# Side-chain replacements in a nanobody against a Roadblock/LAMTOR2 domain

The starting design was a 122-residue nanobody that sat against a Roadblock/LAMTOR2 domain-containing protein using CDR2 and CDR3. All structures, and all gains or losses in binding, were computed rather than measured.

Target sequence: MSSKTEMLNELLLDLSRASQGNVEASAVISKSQGLTICSHYPEGTDENLVPDEDVIAGRSTQIQEATRKVFKQLKRGPLVRMLIEGETGYVIICDAGADAILAVLTTKRANIGYMFFMMTRIAKRIEKVLS

Starting nanobody: EVQLVESGGRLVRTGGSLRLSCAASGRSVSTLNMGWFRQAPGKEREVVAAIMSKGGRTWHADFVKGRFTISRDNAKNTVYLQMNSLKPEDTAVYYCAAALGGAILKPLVDYWGQGTQVTVSS

The two are predicted to dock like this:
Amino acid sequence: MSSKTEMLNELLLDLSRASQGNVEASAVISKSQGLTICSHYPEGTDENLVPDEDVIAGRSTQIQEATRKVFKQLKRGPLVRMLIEGETGYVIICDAGADAILAVLTTKRANIGYMFFMMTRIAKRIEKVLS
Amino acid sequence: EVQLVESGGRLVRTGGSLRLSCAASGRSVSTLNMGWFRQAPGKEREVVAAIMSKGGRTWHADFVKGRFTISRDNAKNTVYLQMNSLKPEDTAVYYCAAALGGAILKPLVDYWGQGTQVTVSS
Repeated sequence: MSSKTEMLNELLLDLSRASQGNVEASAVISKSQGLTICSHYPEGTDENLVPDEDVIAGRSTQIQEATRKVFKQLKRGPLVRMLIEGETGYVIICDAGADAILAVLTTKRANIGYMFFMMTRIAKRIEKVLS
Repeated sequence: EVQLVESGGRLVRTGGSLRLSCAASGRSVSTLNMGWFRQAPGKEREVVAAIMSKGGRTWHADFVKGRFTISRDNAKNTVYLQMNSLKPEDTAVYYCAAALGGAILKPLVDYWGQGTQVTVSS
């Protein structure tokens, strides 16, 4: 793997460790291509309970693009992040610079405020790696 | 050490077709994320198409969608770019690119070919 891809993997690992076990999957995704740059599945992750990295990449890109268009019409300003609550967990999505998306799947027990804080910091670091 | 050698670039007329080849050595193309970039004079190198090692999934830039197709032949250790309905704005040096991991984005590319010139005349 390239040294930049290794740096991105370490950032996702850092995010997972900071979550106190509440990250189930995370990915850095090419915004333009809708393809996985890298992903992280914490140890002990049940493969039957989390989606494949390609599903995360394609669906995160799709929903972010659609939401950005809706936000223009709702006049709520630029899209900052998305928090999507499901029955068993959250999906949190934000930009990581012009070229990337950071997507995180969490349990329902995740501290959302802390996740927002950590993801903002990690996203800025991702942007720097890709610049 | 991976080495990439492009071939097939030449002068073609508007509306014509051309197939570029990228022969890889040192590693199987089945283990590489690969793609094509192009660079027109005075412009930055831009990604045209990508093919992922995992699953063979492909992506094409909007400006070439429907006209260009990336493909892979594992037996020949070669990646292709089929270019149809060529336009003068497709004139550029085309570069083969490979990454050991990640999507095909310029900062993530690990190996570059030396390029092959494609010129599309009116």

Numbering is sequential along each chain, and residues belong to the nanobody unless marked as the target's. In CDR2, M52 lay against target L35, W59 covered target S32 and Q33, and K54 and R57 formed salt bridges with target E53 and D54, respectively. In CDR3, G102 made a backbone hydrogen bond with I37 on a target strand. L105 and L108 also leaned on that isoleucine, while P107 and L108 met target L130 on a helix.

Each mutant was built on and compared with the best design so far, called the parent.

## L105->W/L108->M

This mutant was expected to bind less tightly than the parent. Between them, the leucines had covered target S30, I37 and L130. No reliable pose emerged, so crowding by tryptophan was only one possible explanation.

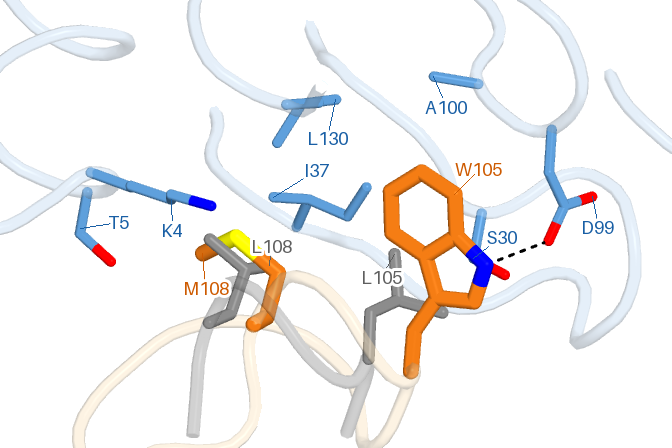
L105->W/L108->M near target S30, I37 and L130, with old side chains gray, new ones orange and target residues blue. Throughout, dashed lines are the polar contacts of just the one model drawn; only those that persist from model to model count as bonds in the text.

## L108->Y

Tyrosine at 108 made the predicted hold far looser. Leucine had rested against target I37 and L130, and the mutant could not be placed with confidence. A rigid ring with a polar tip probably suited this aliphatic patch poorly.

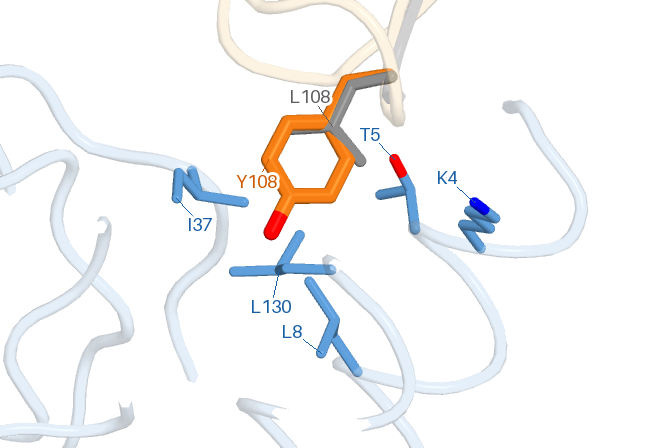
L108->Y laid onto the parent's pose, near target K4, I37 and L130.

## G102->W/P107->I

Computed binding strength was far below the parent's. G102 had bonded to the target strand and P107 had met target L130, but their replacements gave no trustworthy pose. Backbone pairing brings chains close, so tryptophan may have lacked room.

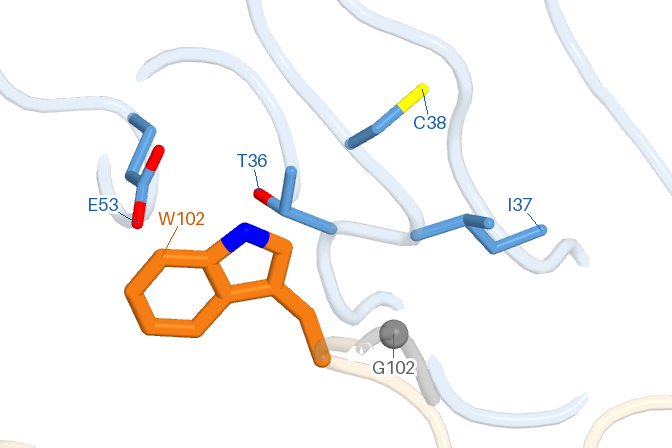
G102->W beside target T36, I37, C38 and E53.

## M52->K

The prediction marked M52->K as a better binder, and it became the parent. Lysine kept the contact with target L35 and added a hydrogen bond to the backbone of target T36. Its hydrocarbon stem apparently stood in for methionine while its amine supplied a donor. CDR3 also gained contacts, including A103 against target I37 and L108 against target K4.

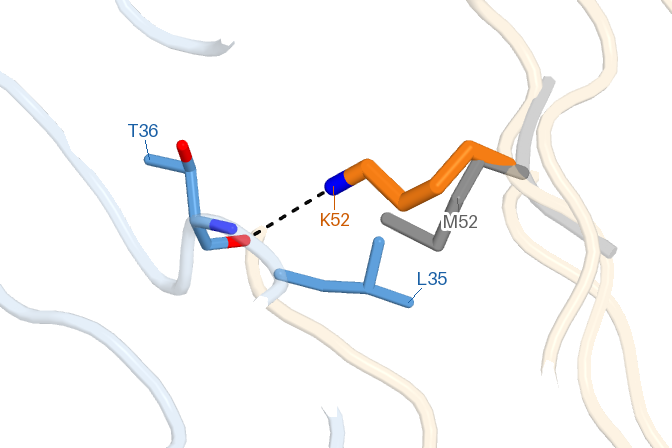
M52->K beside target L35 and T36.

## L100->E/G101->K

This pair was predicted to bind less tightly. K101 lay against target T5, which glycine had only grazed, but E100 gave up leucine's contact with target M1. A103 and L105 also came off target I37, suggesting that lost hydrophobic packing outweighed the gain.

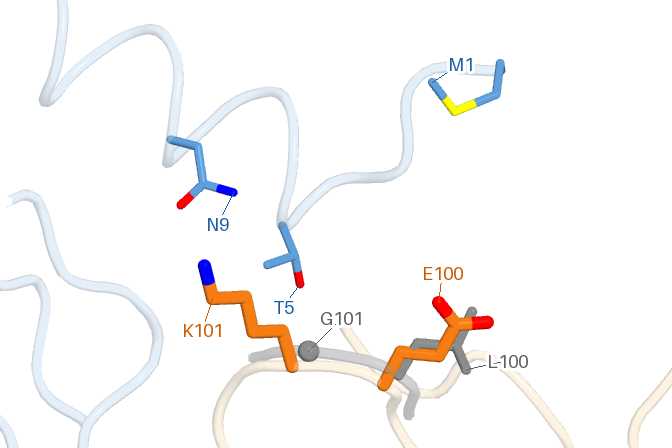
L100->E/G101->K near target M1, T5 and N9.

## G101->S

Serine at 101 loosened the modelled hold. Glycine had brushed target M1 and T5, and serine merely brushed target T5 and I37. Meanwhile L100 lost target M1 and A103 lost target I37, perhaps because the loop shifted.

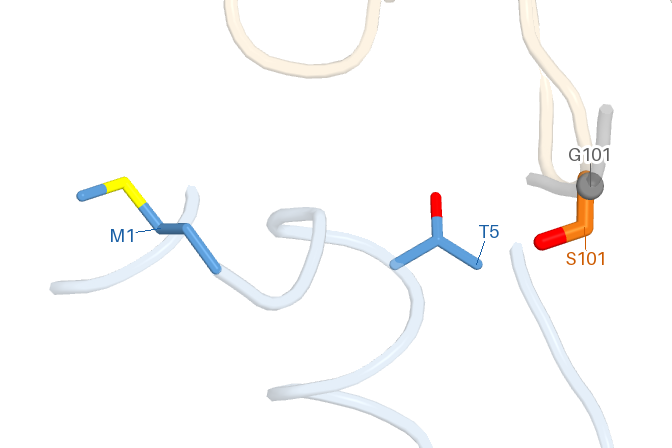
G101->S near target M1 and T5.

## K52->G

Predicted affinity fell sharply with K52->G, and no dependable pose was found. Glycine removed the side chain that had engaged target L35 and T36, and may also have made CDR2 floppier.

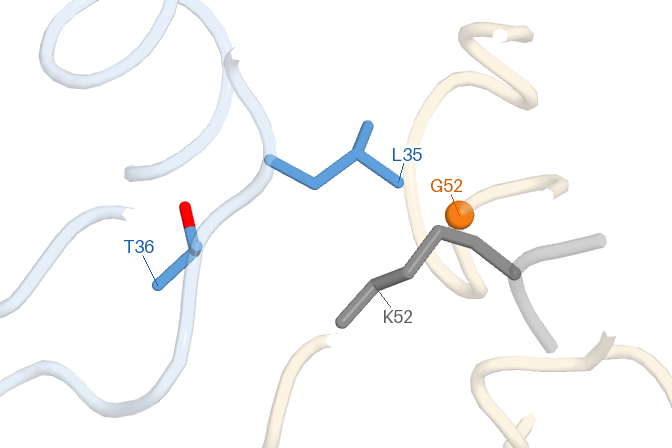
K52->G beside target L35 and T36.

## T58->I/L100->K

This mutant was computed to be a better binder, and both replacements were carried forward. Position 58 had no consistent target contact before or after, and K100 lost leucine's packing against target M1 without finding a stable partner. The contacts did not explain the gain.

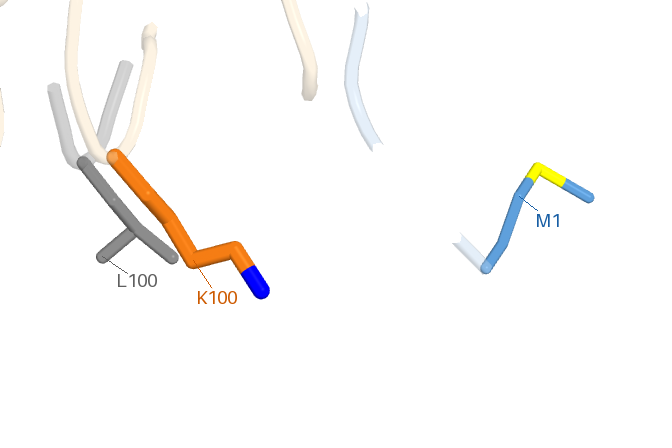
L100->K near target M1.

## I104->V/L105->Y

The double mutant was expected to bind far less tightly. Where leucine had met only target I37, Y105 also reached target S30, Q33 and L130 and hydrogen-bonded to target D99. New salt bridges appeared too. However, positions 104, 52 and 59 lost their hydrogen bonds to target Q33, T36 and S32, respectively, and K52 left target L35. The added contacts apparently came at the expense of a better fit.

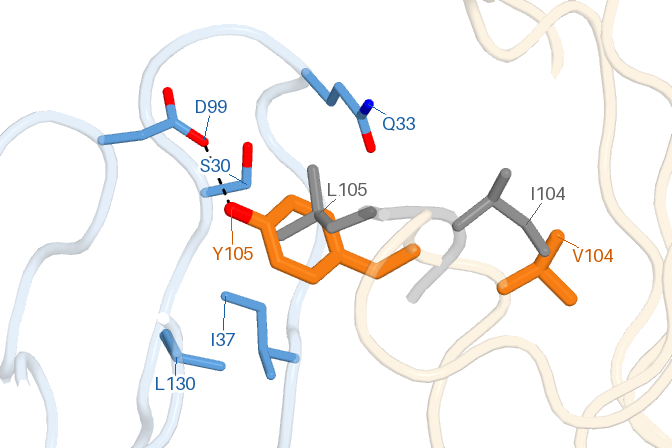
I104->V/L105->Y among target S30, Q33, I37, D99 and L130.

## L108->V

Shortening L108 to valine left a much looser predicted hold. Leucine had nestled against target K4, I37 and L130, whereas valine only skimmed target K4, T5 and L130. K52 also traded its bond to target T36 for salt bridges. Together with the tyrosine result, this suggested a site sized for leucine.

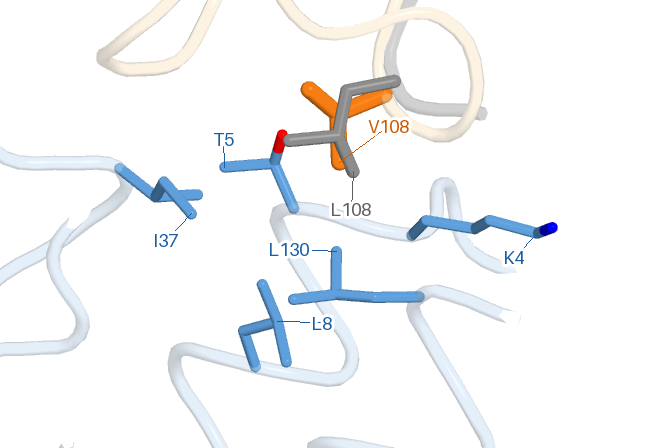
L108->V near target K4, T5, I37 and L130.

## K52->M/G101->S

Modelled binding strength was far lower than the parent's. Methionine retained target L35 but lost the hydrogen bond to target T36, and position 101 remained in only glancing contact. A103 gained a backbone bond to target T36 but left target I37. The result agreed with the earlier single replacements at both positions.

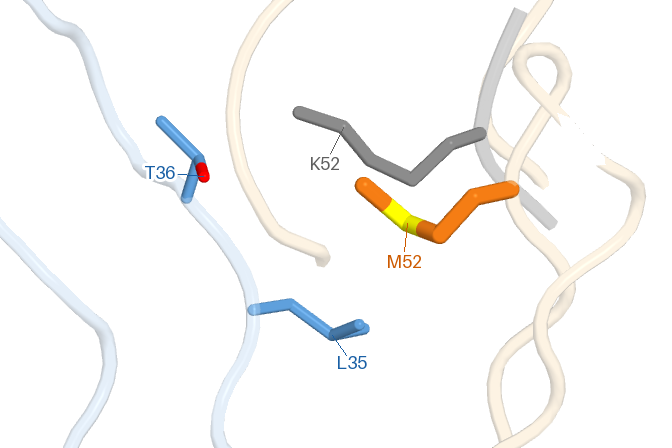
K52->M beside target L35 and T36.

## G101->K

G101->K came out as a much worse binder in the prediction. Lysine turned a faint touch on target T5 into proper packing, so the contacts did not account for the loss.

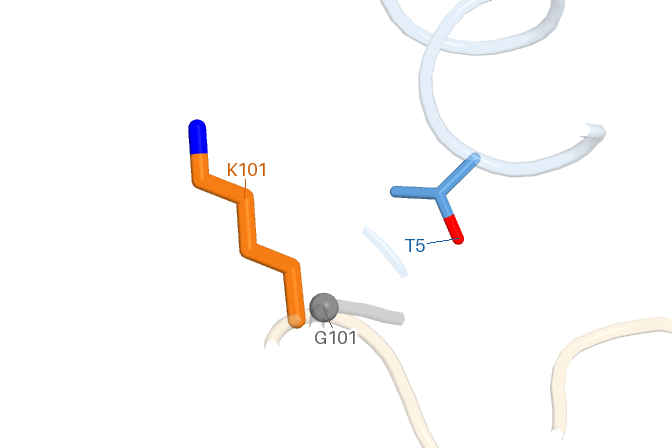
G101->K beside target T5.

## G101->S/D110->L

This mutant was predicted to bind more tightly and became the parent. S101 now settled against target I37, while L110 grazed target S3 where aspartate had made no lasting contact. K52 exchanged its bond to the backbone of target T36 for one to the side chain, and gained salt bridges with target E53 and D54. P107 lost target L130.

Serine had fared poorly twice before, so its effect may have depended on its neighbours. D110->L was never tried alone, leaving the credit unassigned.

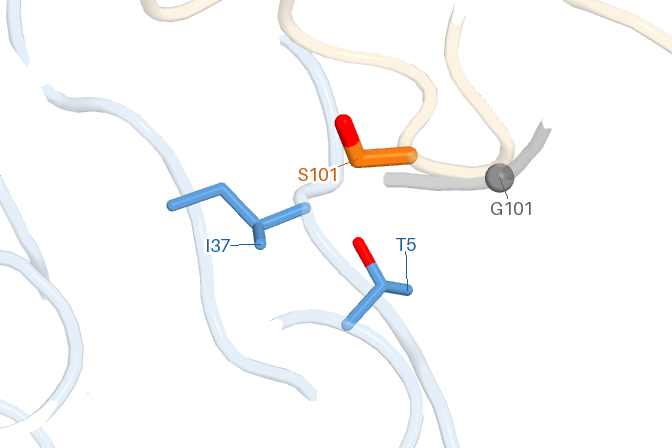
G101->S near target T5 and I37.

## G102->S/L105->V

These replacements loosened the computed hold. S102 kept the backbone bond with target T36 and added a hydrogen bond to target E53, and V105 still met target I37. Losses elsewhere may have mattered more: K52 to target T36, A103 to target Q33, and a salt bridge the parent made from K100 to target E6.

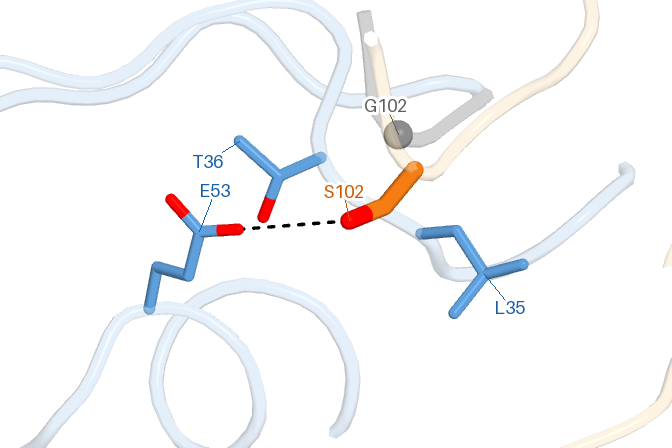
G102->S near target L35, T36 and E53.

## W59->S/G102->N

Predicted binding strength dropped steeply, and the pose was uncertain. Serine removed the broad ring that had covered target S32 and Q33, while asparagine added bulk where G102 had paired with target T36. Either could have been responsible.

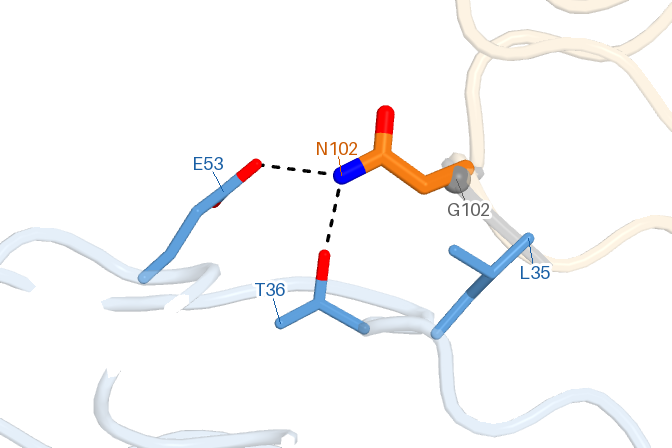
G102->N near target L35, T36 and E53.

## A103->R/L105->F

This pair was computed to make a far worse binder, with no convincing placement. A103 had fitted among target Q33, L35 and I37 while pairing with the backbone of target T36, and L105 had shared target I37. Two larger side chains plausibly overfilled that space.

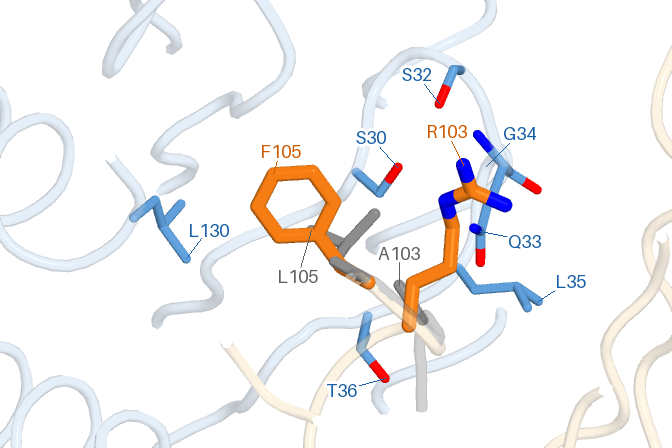
A103->R/L105->F laid onto the parent's pose, near target S30, Q33, L35 and T36.

## S101->M

The S101->M mutant was expected to bind far less tightly. Methionine lay against target T5 and C38 instead of target I37. K52 and G102 lost their hydrogen bonds to target T36, and K100 lost its salt bridge, as though the longer side chain had nudged the loop out of position.

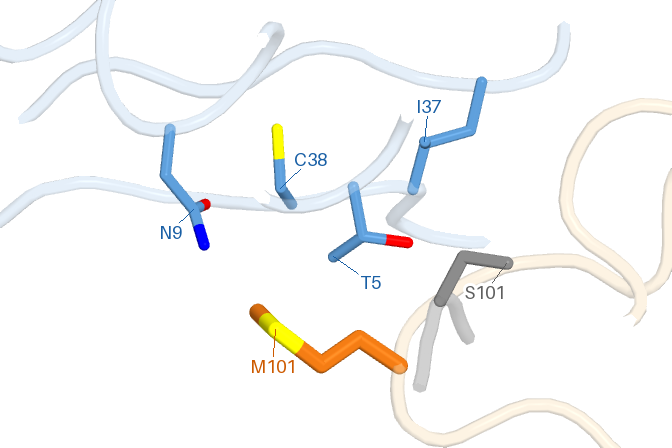
S101->M among target T5, N9, I37 and C38.

## K52->E/L105->K

The predicted hold became far looser, and no reliable pose remained. Glutamate reversed the charge that had paired with target E53 and D54, while lysine put a charge where leucine had met target I37. Repulsion and the cost of burying a charge were both plausible causes.

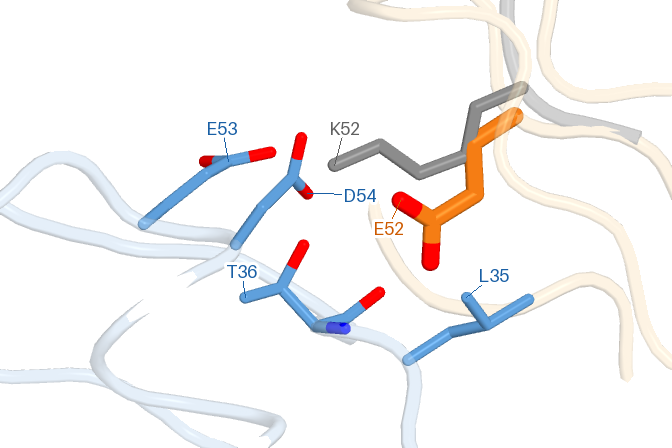
K52->E laid onto the parent's pose, near target L35, T36, E53 and D54.

## The resulting design

The best design carried M52->K/T58->I/L100->K/G101->S/D110->L. It was predicted to bind far better than the start, with a confidently modelled interface.

Final nanobody: EVQLVESGGRLVRTGGSLRLSCAASGRSVSTLNMGWFRQAPGKEREVVAAIKSKGGRIWHADFVKGRFTISRDNAKNTVYLQMNSLKPEDTAVYYCAAAKSGAILKPLVLYWGQGTQVTVSS

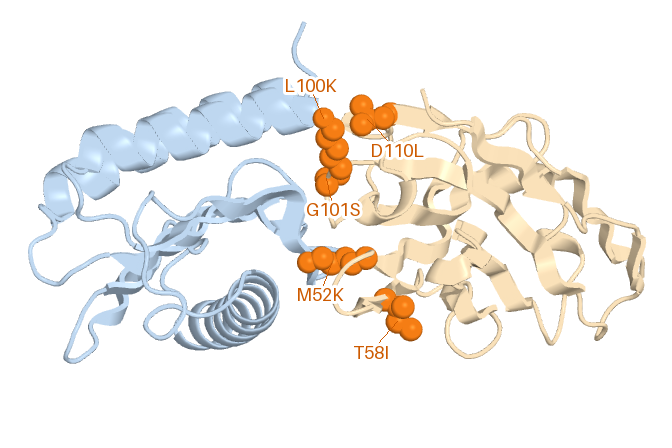
The whole final complex, with the target pale blue, the nanobody pale orange and side chains that differ from the start as orange spheres.

## What this target wants from a binder

The predictions favored compact CDR3 residues against the target strand from L35 to I37. G102 and A103 paired with the backbone of target T36, while S101, favored only alongside L110, met target I37. Leucines at 105 and 108 supplied hydrophobic packing, and at 108 both a larger and a smaller side chain fared much worse.

Around that core, the predictions favored lysine at 52, within reach of target T36, E53 and D54. The best model also kept R57 paired with target D54, K100 with target E6, and the aromatic W59 over target S32 and Q33.

They argued against long side chains at 101 and against giving up K52 or L108. Enlarging 102 or 103, or replacing W59 or L105, also looked unfavorable, though these were tried only in pairs. Extra contacts generally did not improve predicted binding when existing hydrogen bonds or packing against the target strand were lost.